Scientist: The target is a diguanylate cyclase from Xanthomonas, possibly just one domain of it, and the binder is a nanobody.

Target sequence: MMRQLEYRASHDVLTALPNRREAERVLQQWLDEAQAGGAPLALALADIDHFKRINDAHGHEVGDAVLRAVGEVLADQEHAHCFAARHGGEEFLLAVTGLEAAHARALFEQQRQRLGTIAIAADEATVQCTASMGMAMSNEAHSRRELLALADRRLYHAKRQGRDRLIDQ

Starting nanobody: QVQLQESGGGLVQAGGSLRLSCKASGITVSIYMMTWYRQAPGKERELVALIAKDGLTVTVDSVKGRFTISRDNVQNTVYLEMNNLKPEDTAVYYCNALLVEELDNYWGQGTQVTVSS

A model of the two together, with the target as the first chain:
């Protein structure tokens, strides 16, 4: 009972991923470790491209199916060094500890491409999506808020530059 | 002991083709994310292509449609097929094996690719 209640307080019901509050807790822990001279932290914020269009064209049940599929893809990579969470309605957070920037970028790019393989049947159509990502490394920020803000700014630029891409500068 | 041995580099004319090989020993390539990186003189190392353990491949926009990554699990080898080569593809190409679950990270020594105009 208590463990089920703690799980529900930390996880998003639709995607089964950790929720925003749990993500902020894990990020603070990993950032503290990086700032103490430990393993580096890499963070990415991801948005599902054109998610409003999916809902408008196919209804919210299809949109929810897309979000659920995103959750399944991101959860498949979850382990002691990798973390994924639902950060907002169509926004997801990915983090990895122990990798330098080049490797973290490769990992996030792999995950971004995996999101592009999602296919949801909607009546006579197949719904697919892409994701835009902004990435930041722990050595680029002094606080969790600054790190998130940097990743968010780069996510914004990814969308402005045409979506379906990762920006890490 | 883990070793990644790249081969297949060399000098080629613009528009030509090369096939790079990365033969692994001490690990099984099918459980690693296998990645090709390249580094041109004076530049940062950059991602070129990867193949995930489930077979998903990623190539960066600058080489999309020209480069193909593949894996032969029987020979324990990863390939990068490079077509329509351009002078800007000139670099040392490195094979990398990453298993994030264990933070296992192995590099090859690199193979030079030089594309002349």
């Amino acid at each position: 009972m208590m463990r089920q209640l703690e799980y529900r307080a930390s996880h998003d019901v639709l995607t089964a991923l950790p929720n925003r509050r749990e993500a902020e807790r894990v990020l603070q822990q990993w950032l503290d470790e990086a700032q103490a001279g430990g393993a580096p932290l890499a963070l990415a914020l991801a948005d599902i491209d054109h998610f409003k269009r999916i809902n408008d064209a196919h209804g919210h049940e299809v949109g929810d199916a897309v979000l659920r599929a995103v959750g399944e893809v991101l959860a498949d990579q979850e382990h002691a060094h990798c973390f994924a969470a639902r950060h907002g309605g169509e926004e997801f957070l990915l983090a990895v500890t122990g990798l330098e920037a080049a490797h973290a970028r490769a990992l996030f790019e792999q995950q971004r491409q995996r999101l592009g393989t999602i296919a949801i049947a909607a009546d006579e159509a197949t719904v697919q999506c892409t994701a835009s990502m902004g990435m930041a490394m722990s050595n680029e920020a002094h606080s969790r808020r600054e790190l998130l803000a940097l990743a968010d700014r780069r996510l914004y630029h990814a969308k402005r530059q045409g979506r379906d891409r990762l920006i890490d500068q | 002991q883990v070793q990644l041995q790249e081969s297949g580099g060399g000098l080629v004319q613009a528009g030509g083709s090369l096939r790079l090989s990365c033969k692994a020993s001490g690990i099984t390539v099918s459980i690693y994310m296998m990645t090709w990186y390249r580094q041109a003189p004076g530049k940062e190392r950059e991602l070129v292509a990867l193949i995930a353990k489930d077979g998903l491949t990623v190539t960066v926009d600058s080489v999309k449609g020209r480069f193909t990554i593949s894996r032969d699990n029987v020979q324990n080898t990863v390939y990068l097929e490079m077509n329509n080569l351009k002078p800007e593809d000139t670099a040392v190409y490195y094979c990398n094996a990453l298993l994030v679950e264990e933070l296992d990270n192995y590099w090859g020594q690199g193979t030079q690719v030089t594309v002349s105009s």

How does the starting design sit?

Colleague: All structures and outcomes here are computed by a model, and none is measured experimentally. With each chain numbered sequentially, the nanobody lies along a target helix running through A102, H103, A106, Q110 and R114. Its framework residues Y37, L47 and W107 cover the early part, and CDR2 covers the later part. CDR3 hydrogen-bonds to the target's H103 and reaches the neighbouring loops around H79, H81 and L99.

Scientist: What about L103Q in CDR3? The binder's leucine rests against the target's H81 and G98.

Colleague: That design is predicted to bind more weakly, so the starting design remains the incumbent, our best so far. Glutamine keeps the contact with H81 but loses G98. A polar amide probably covers this loop surface less well than leucine.

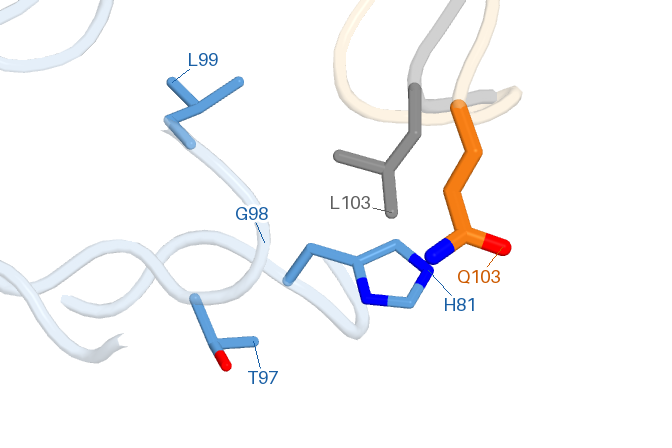
The L103Q swap beside target H81, G98 and L99, with the old side chain gray, the new one orange and target residues blue. Each close-up shows one of several predicted models, with close polar atoms joined by dashes; the text counts only contacts that most of the models share.

Scientist: In CDR2, L50 lies against A106 and Q110 on the target helix. What does L50R do?

Colleague: It makes the nanobody far less likely to bind, by the model, and is dropped. No reliable pose emerges, so there are no new contacts to read. A long, charged side chain may be hard to accommodate so close to the helix.

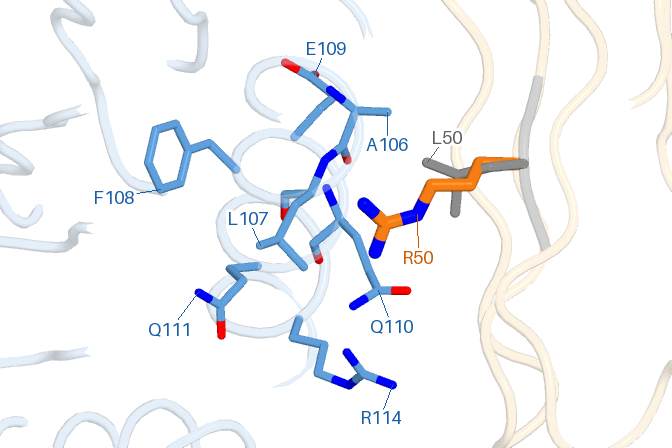
L50R laid onto the earlier design's pose, near target A106, E109 and Q110.

Scientist: And V100I? That CDR3 valine touches the target's H79 and L107.

Colleague: Predicted binding is much tighter, and this becomes the incumbent. Isoleucine keeps H79, trades L107 for the target's H81, V96 and L99, and makes a backbone hydrogen bond to H81. One extra carbon seems to let it settle among these loop and strand residues.

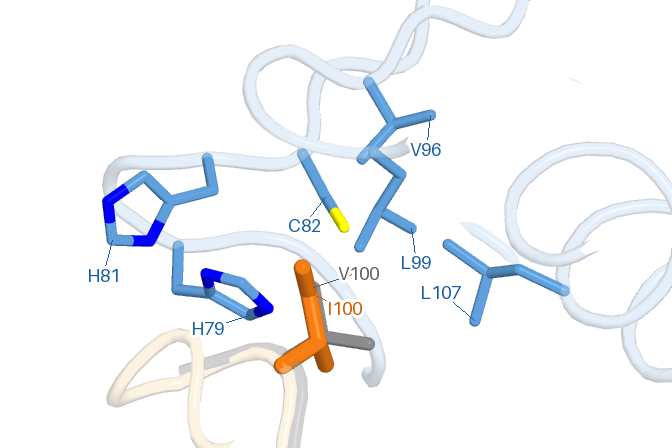
V100I among target H79, H81, V96, L99 and L107.

Scientist: D54 in CDR2 forms a salt bridge with the target's R114. How does D54P fare?

Colleague: The model rates it far less likely to bind, so aspartate stays. Proline makes no lasting contact with the target. Losing the charge pair is a likely cause, though proline could also distort the loop.

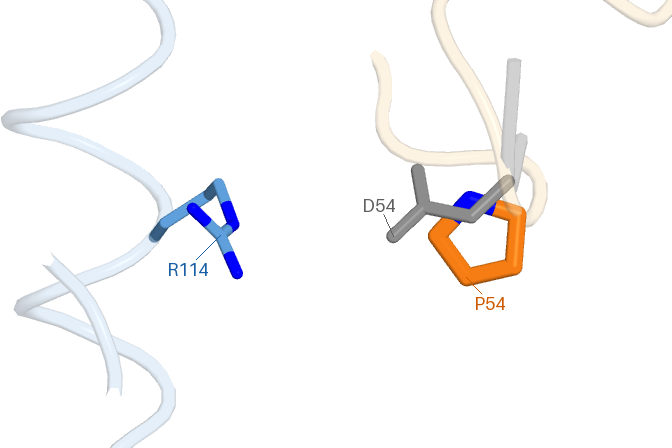
D54P beside target R114.

Scientist: Back at L50, over the target's A106 and Q110, what happens with L50F?

Colleague: This design is much less likely to bind, by the model, and is set aside. As with arginine, no dependable pose is found. Phenylalanine is hydrophobic like leucine, so size or shape may matter here as well as charge.

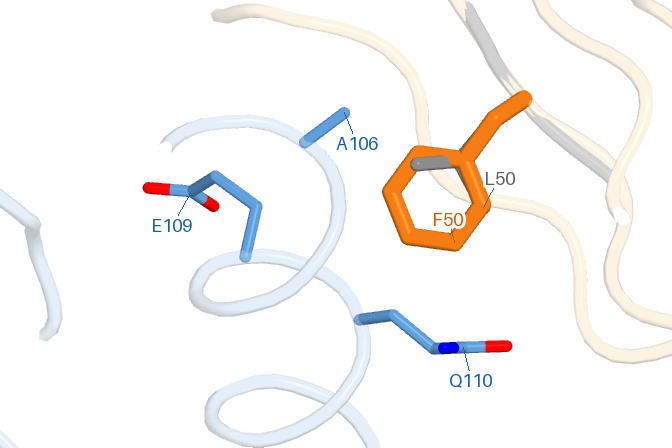
L50F laid onto the earlier design's pose, near target A106, E109 and Q110.

Scientist: The binder's N105, in CDR3, hydrogen-bonds to the target's H103. What about N105S?

Colleague: It is predicted to bind more tightly and takes over as the incumbent. Serine keeps that hydrogen bond. Nearby, the binder's L103 gains contact with target L99, while I100 picks up target C82 and gives up packing against H81 and V96. Perhaps the shorter side chain lets CDR3 sit more comfortably.

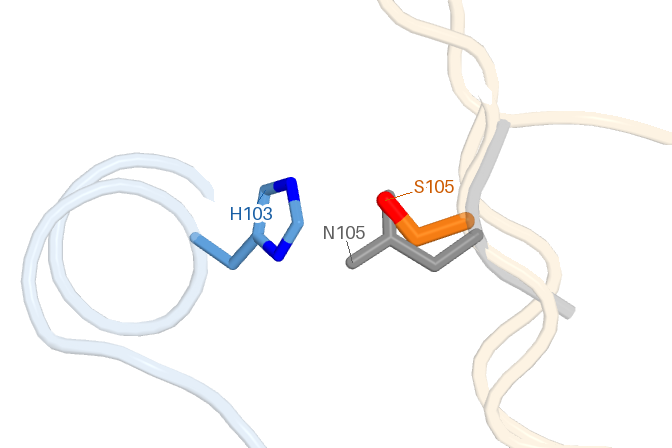
N105S beside target H103.

Scientist: I100 now sits against the target's H79, C82 and L99. Does I100M change things?

Colleague: Predicted binding weakens, and isoleucine stays. Methionine retains H79 and L99 and reaches the target's V96 and L107, but loses C82. Its flexible, unbranched chain may fill the space less snugly despite reaching further.

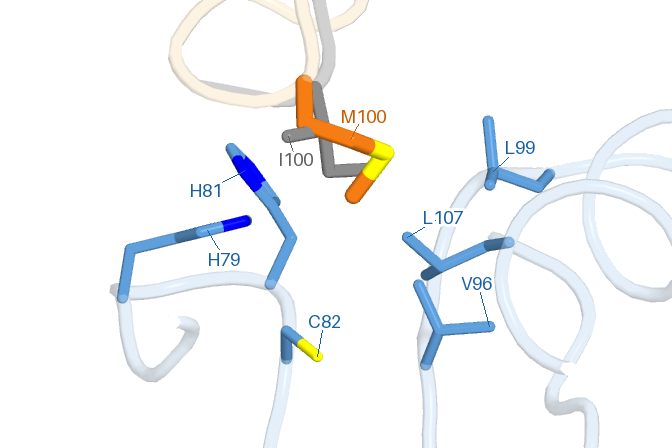
I100M among target H79, C82, V96, L99 and L107.

Scientist: What about L98M? That CDR3 leucine lies on the target's L99 and H103.

Colleague: The design is predicted to bind far more weakly and is not kept. Methionine touches the same residues, so the contacts don't explain the drop. Leucine's branched shape may matter, but that is a guess.

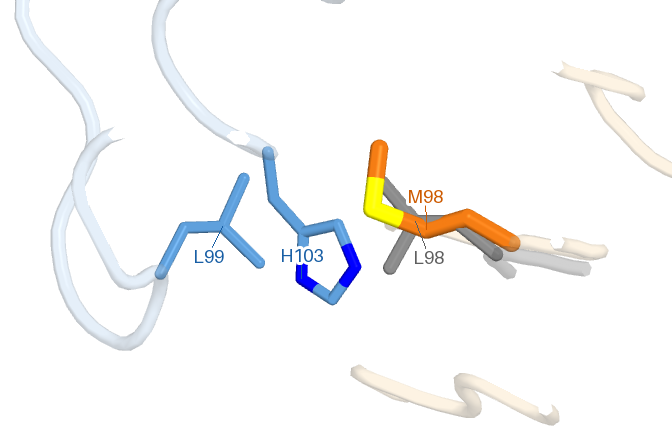
L98M beside target L99 and H103.

Scientist: The binder's L103 now covers the target's H81, G98 and L99. How does L103R do?

Colleague: By the model it is less likely to bind, so the incumbent holds. Arginine lies against the target's H81 and hydrogen-bonds to it and to the backbone of T97. However, it leaves G98 and L99, and the binder's I100 loses target C82. The new bonds apparently don't repay the lost packing.

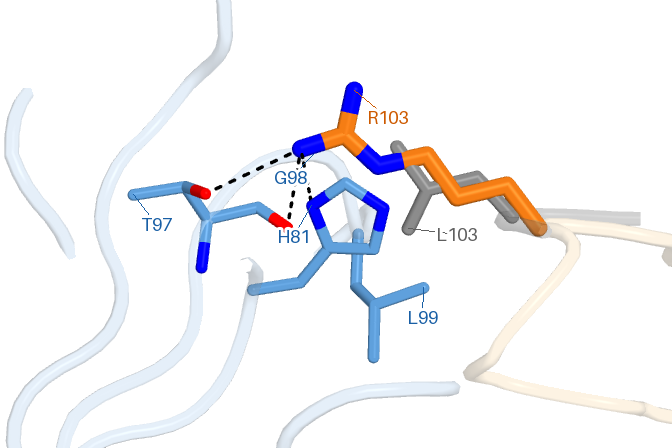
L103R near target H81, T97, G98 and L99.

Scientist: And L103Y, replacing the same leucine on that patch?

Colleague: Weaker binding is predicted here too, and leucine remains. Tyrosine rests on the target's H81, T97 and G98, with hydrogen bonds to H81 and the T97 backbone. Contact with L99 is lost, and the binder's I100 shifts from target C82 to H81. Together with glutamine and arginine, this suggests that a compact, nonpolar side chain suits the spot.

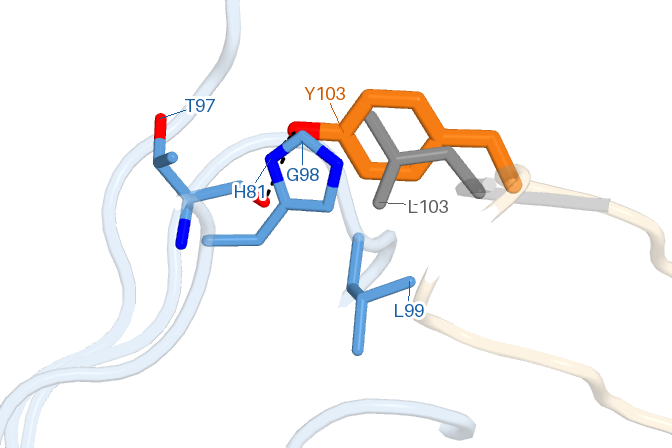
L103Y near target H81, T97, G98 and L99.

Scientist: The binder's S105 holds a hydrogen bond to target H103. What does S105G do?

Colleague: It leaves the design far less likely to bind, by the model, so serine stays. Glycine only grazes H103. Elsewhere, the binder's D61 gains a salt bridge with target R165, and I100 reaches target L107, but these don't compensate. The position seems to need a hydrogen-bonding group as well as small size, and glycine may also loosen the loop.

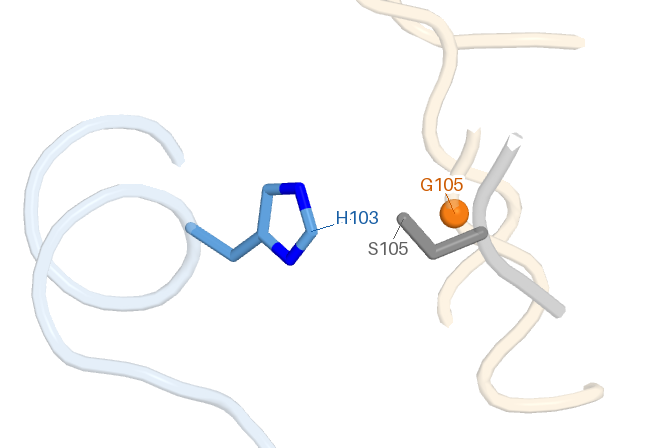
S105G beside target H103.

Scientist: In the incumbent's CDR2, L56 leans on the target's R114. What about L56F?

Colleague: The prediction is tighter binding, making this the new incumbent. The ring spreads across target Q110, Q113, R114 and T117. The binder's V58 gains Q110, while T59 and E101 form backbone hydrogen bonds to target Q113 and H81, respectively. The binder's M33 and A52 ease off the helix. A broad ring probably suits this stretch because it can lie on the carbon portions of long polar side chains.

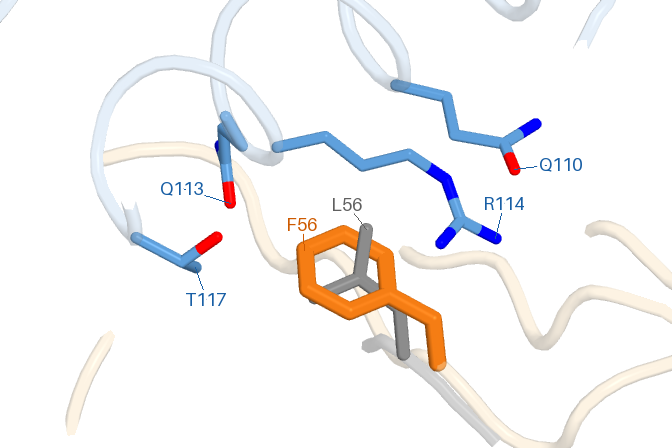
L56F along target Q110, Q113, R114 and T117.

Scientist: With F56 in place, L50 still touches the target's A106 and Q110. How does L50F fare in this setting?

Colleague: It is predicted to bind more weakly than the incumbent and is dropped. This time there is a pose, with the ring on target E109 and Q110 and off A106. The binder's M33 regains A106, but V58 loses Q110, and the backbone bonds from T59 and E101 disappear. The bulkier ring may disturb how the nanobody seats on the helix.

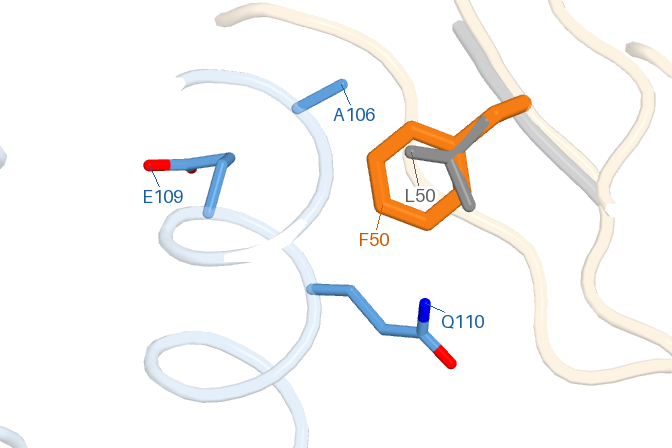
L50F near target A106, E109 and Q110.

Scientist: M33, in CDR1, now only brushes the target's A106, L107 and Q110. What about M33Q?

Colleague: Predicted binding is essentially unchanged, so the incumbent keeps methionine. Glutamine hydrogen-bonds to target Q110, while the binder's E101 loses its backbone bond to target H81. The gain and loss may roughly cancel.

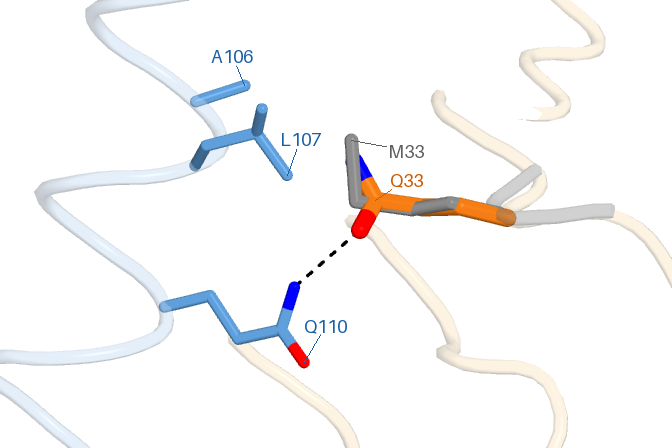
M33Q near target A106, L107 and Q110.

Scientist: And I100L, where the binder's isoleucine meets target H79, C82 and L99?

Colleague: The model finds it about as likely to bind, and isoleucine is retained. Leucine keeps those contacts and adds target L107. A branched hydrophobic side chain of this size seems to be what matters, since valine and methionine both fare worse than isoleucine.

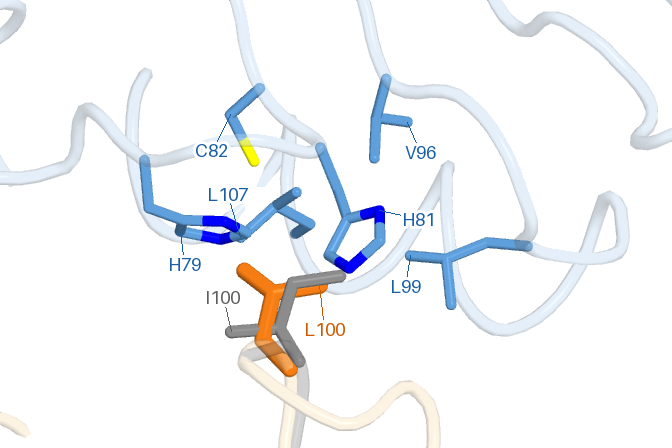
I100L among target H79, C82, L99 and L107.

Scientist: T59 in CDR2 makes a backbone hydrogen bond to the target's Q113. What does T59R do?

Colleague: It makes little difference to predicted binding, and the incumbent stands. Arginine preserves the bond and adds no contact. Because the bond comes from the main chain, the side chain probably matters little.

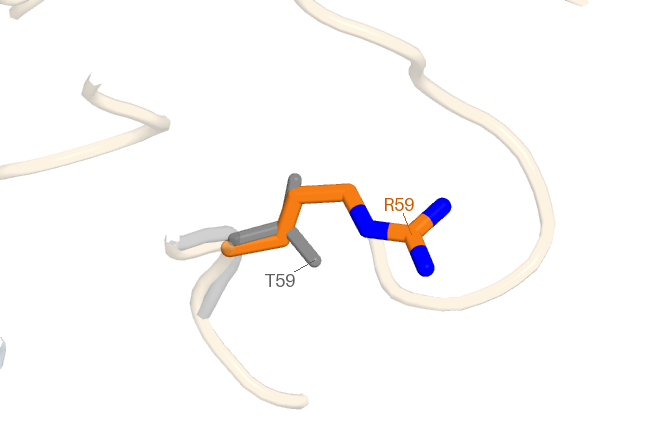
T59R, with no target residue close enough to be drawn.

Scientist: What about M33R, replacing the binder's methionine that skims target A106, L107 and Q110?

Colleague: That design is far less likely to bind, by the model, and is discarded. The nanobody adopts a different pose. There, arginine forms a salt bridge with target D164, hydrogen-bonds to Q113 and touches T130, but also sits near the like charge of R112. Since glutamine is tolerated, arginine's charge or length may be what unsettles the original pose.

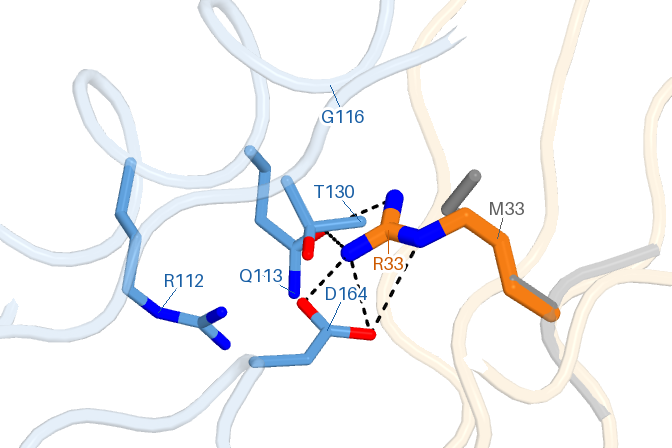
M33R with the old binder laid onto the new pose, near target R112, Q113, T130 and D164.

Scientist: The binder's D54 still pairs with target R114. How does D54V fare?

Colleague: Much weaker binding is predicted, so aspartate stays. Valine has no stable contact with the target. The binder's F56 also loses target Q110, and E101 loses its backbone bond to H81. Valine and proline both remove the negative charge, which points to the salt bridge as the important feature.

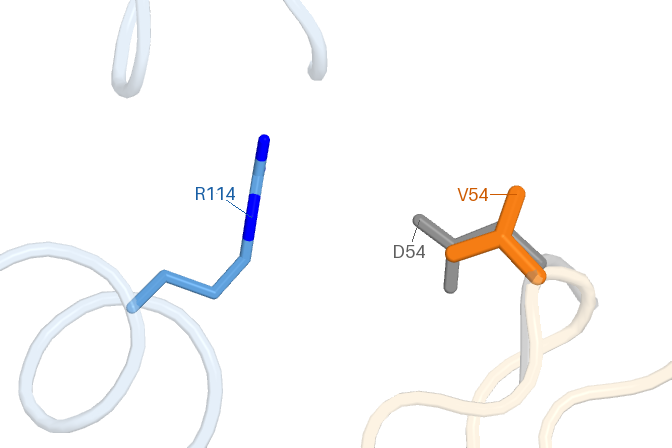
D54V beside target R114.

Scientist: Which design comes out best overall?

Colleague: The one carrying V100I, N105S and L56F. It is predicted to bind far more tightly than the start, and the model is confident of its interface.

Final nanobody: QVQLQESGGGLVQAGGSLRLSCKASGITVSIYMMTWYRQAPGKERELVALIAKDGFTVTVDSVKGRFTISRDNVQNTVYLEMNNLKPEDTAVYYCNALLIEELDSYWGQGTQVTVSS

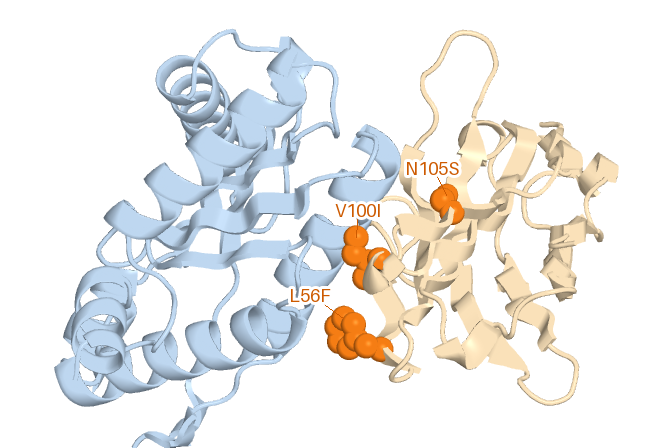
The whole final complex, with the target pale blue, the binder pale orange and the side chains that differ from the start as orange spheres.

Scientist: So what does this target want from a binder?

Colleague: The predictions favor a close fit along the helix and against the loops beside it. In CDR2, that means an acidic residue at 54 facing target R114, an aromatic ring at 56 across Q110 to T117, and leucine at 50 over A106. In CDR3, they favor isoleucine or leucine at 100 against target H79, C82 and L99, leucines at 98 and 103, and a small hydrogen-bonding residue such as serine at 105 for target H103. The binder's Y37, L47, V58, N96 and W107 also contact the helix, though no swap tests them. Position 59 tolerates arginine, and 33 tolerates glutamine.

The predictions argue against removing the charge at 54, adding bulk at 50, or placing arginine at 33, methionine at 98 or 100, or glycine at 105. They also disfavor trading leucine's packing at binder position 103 for polar groups, even ones that make new hydrogen bonds.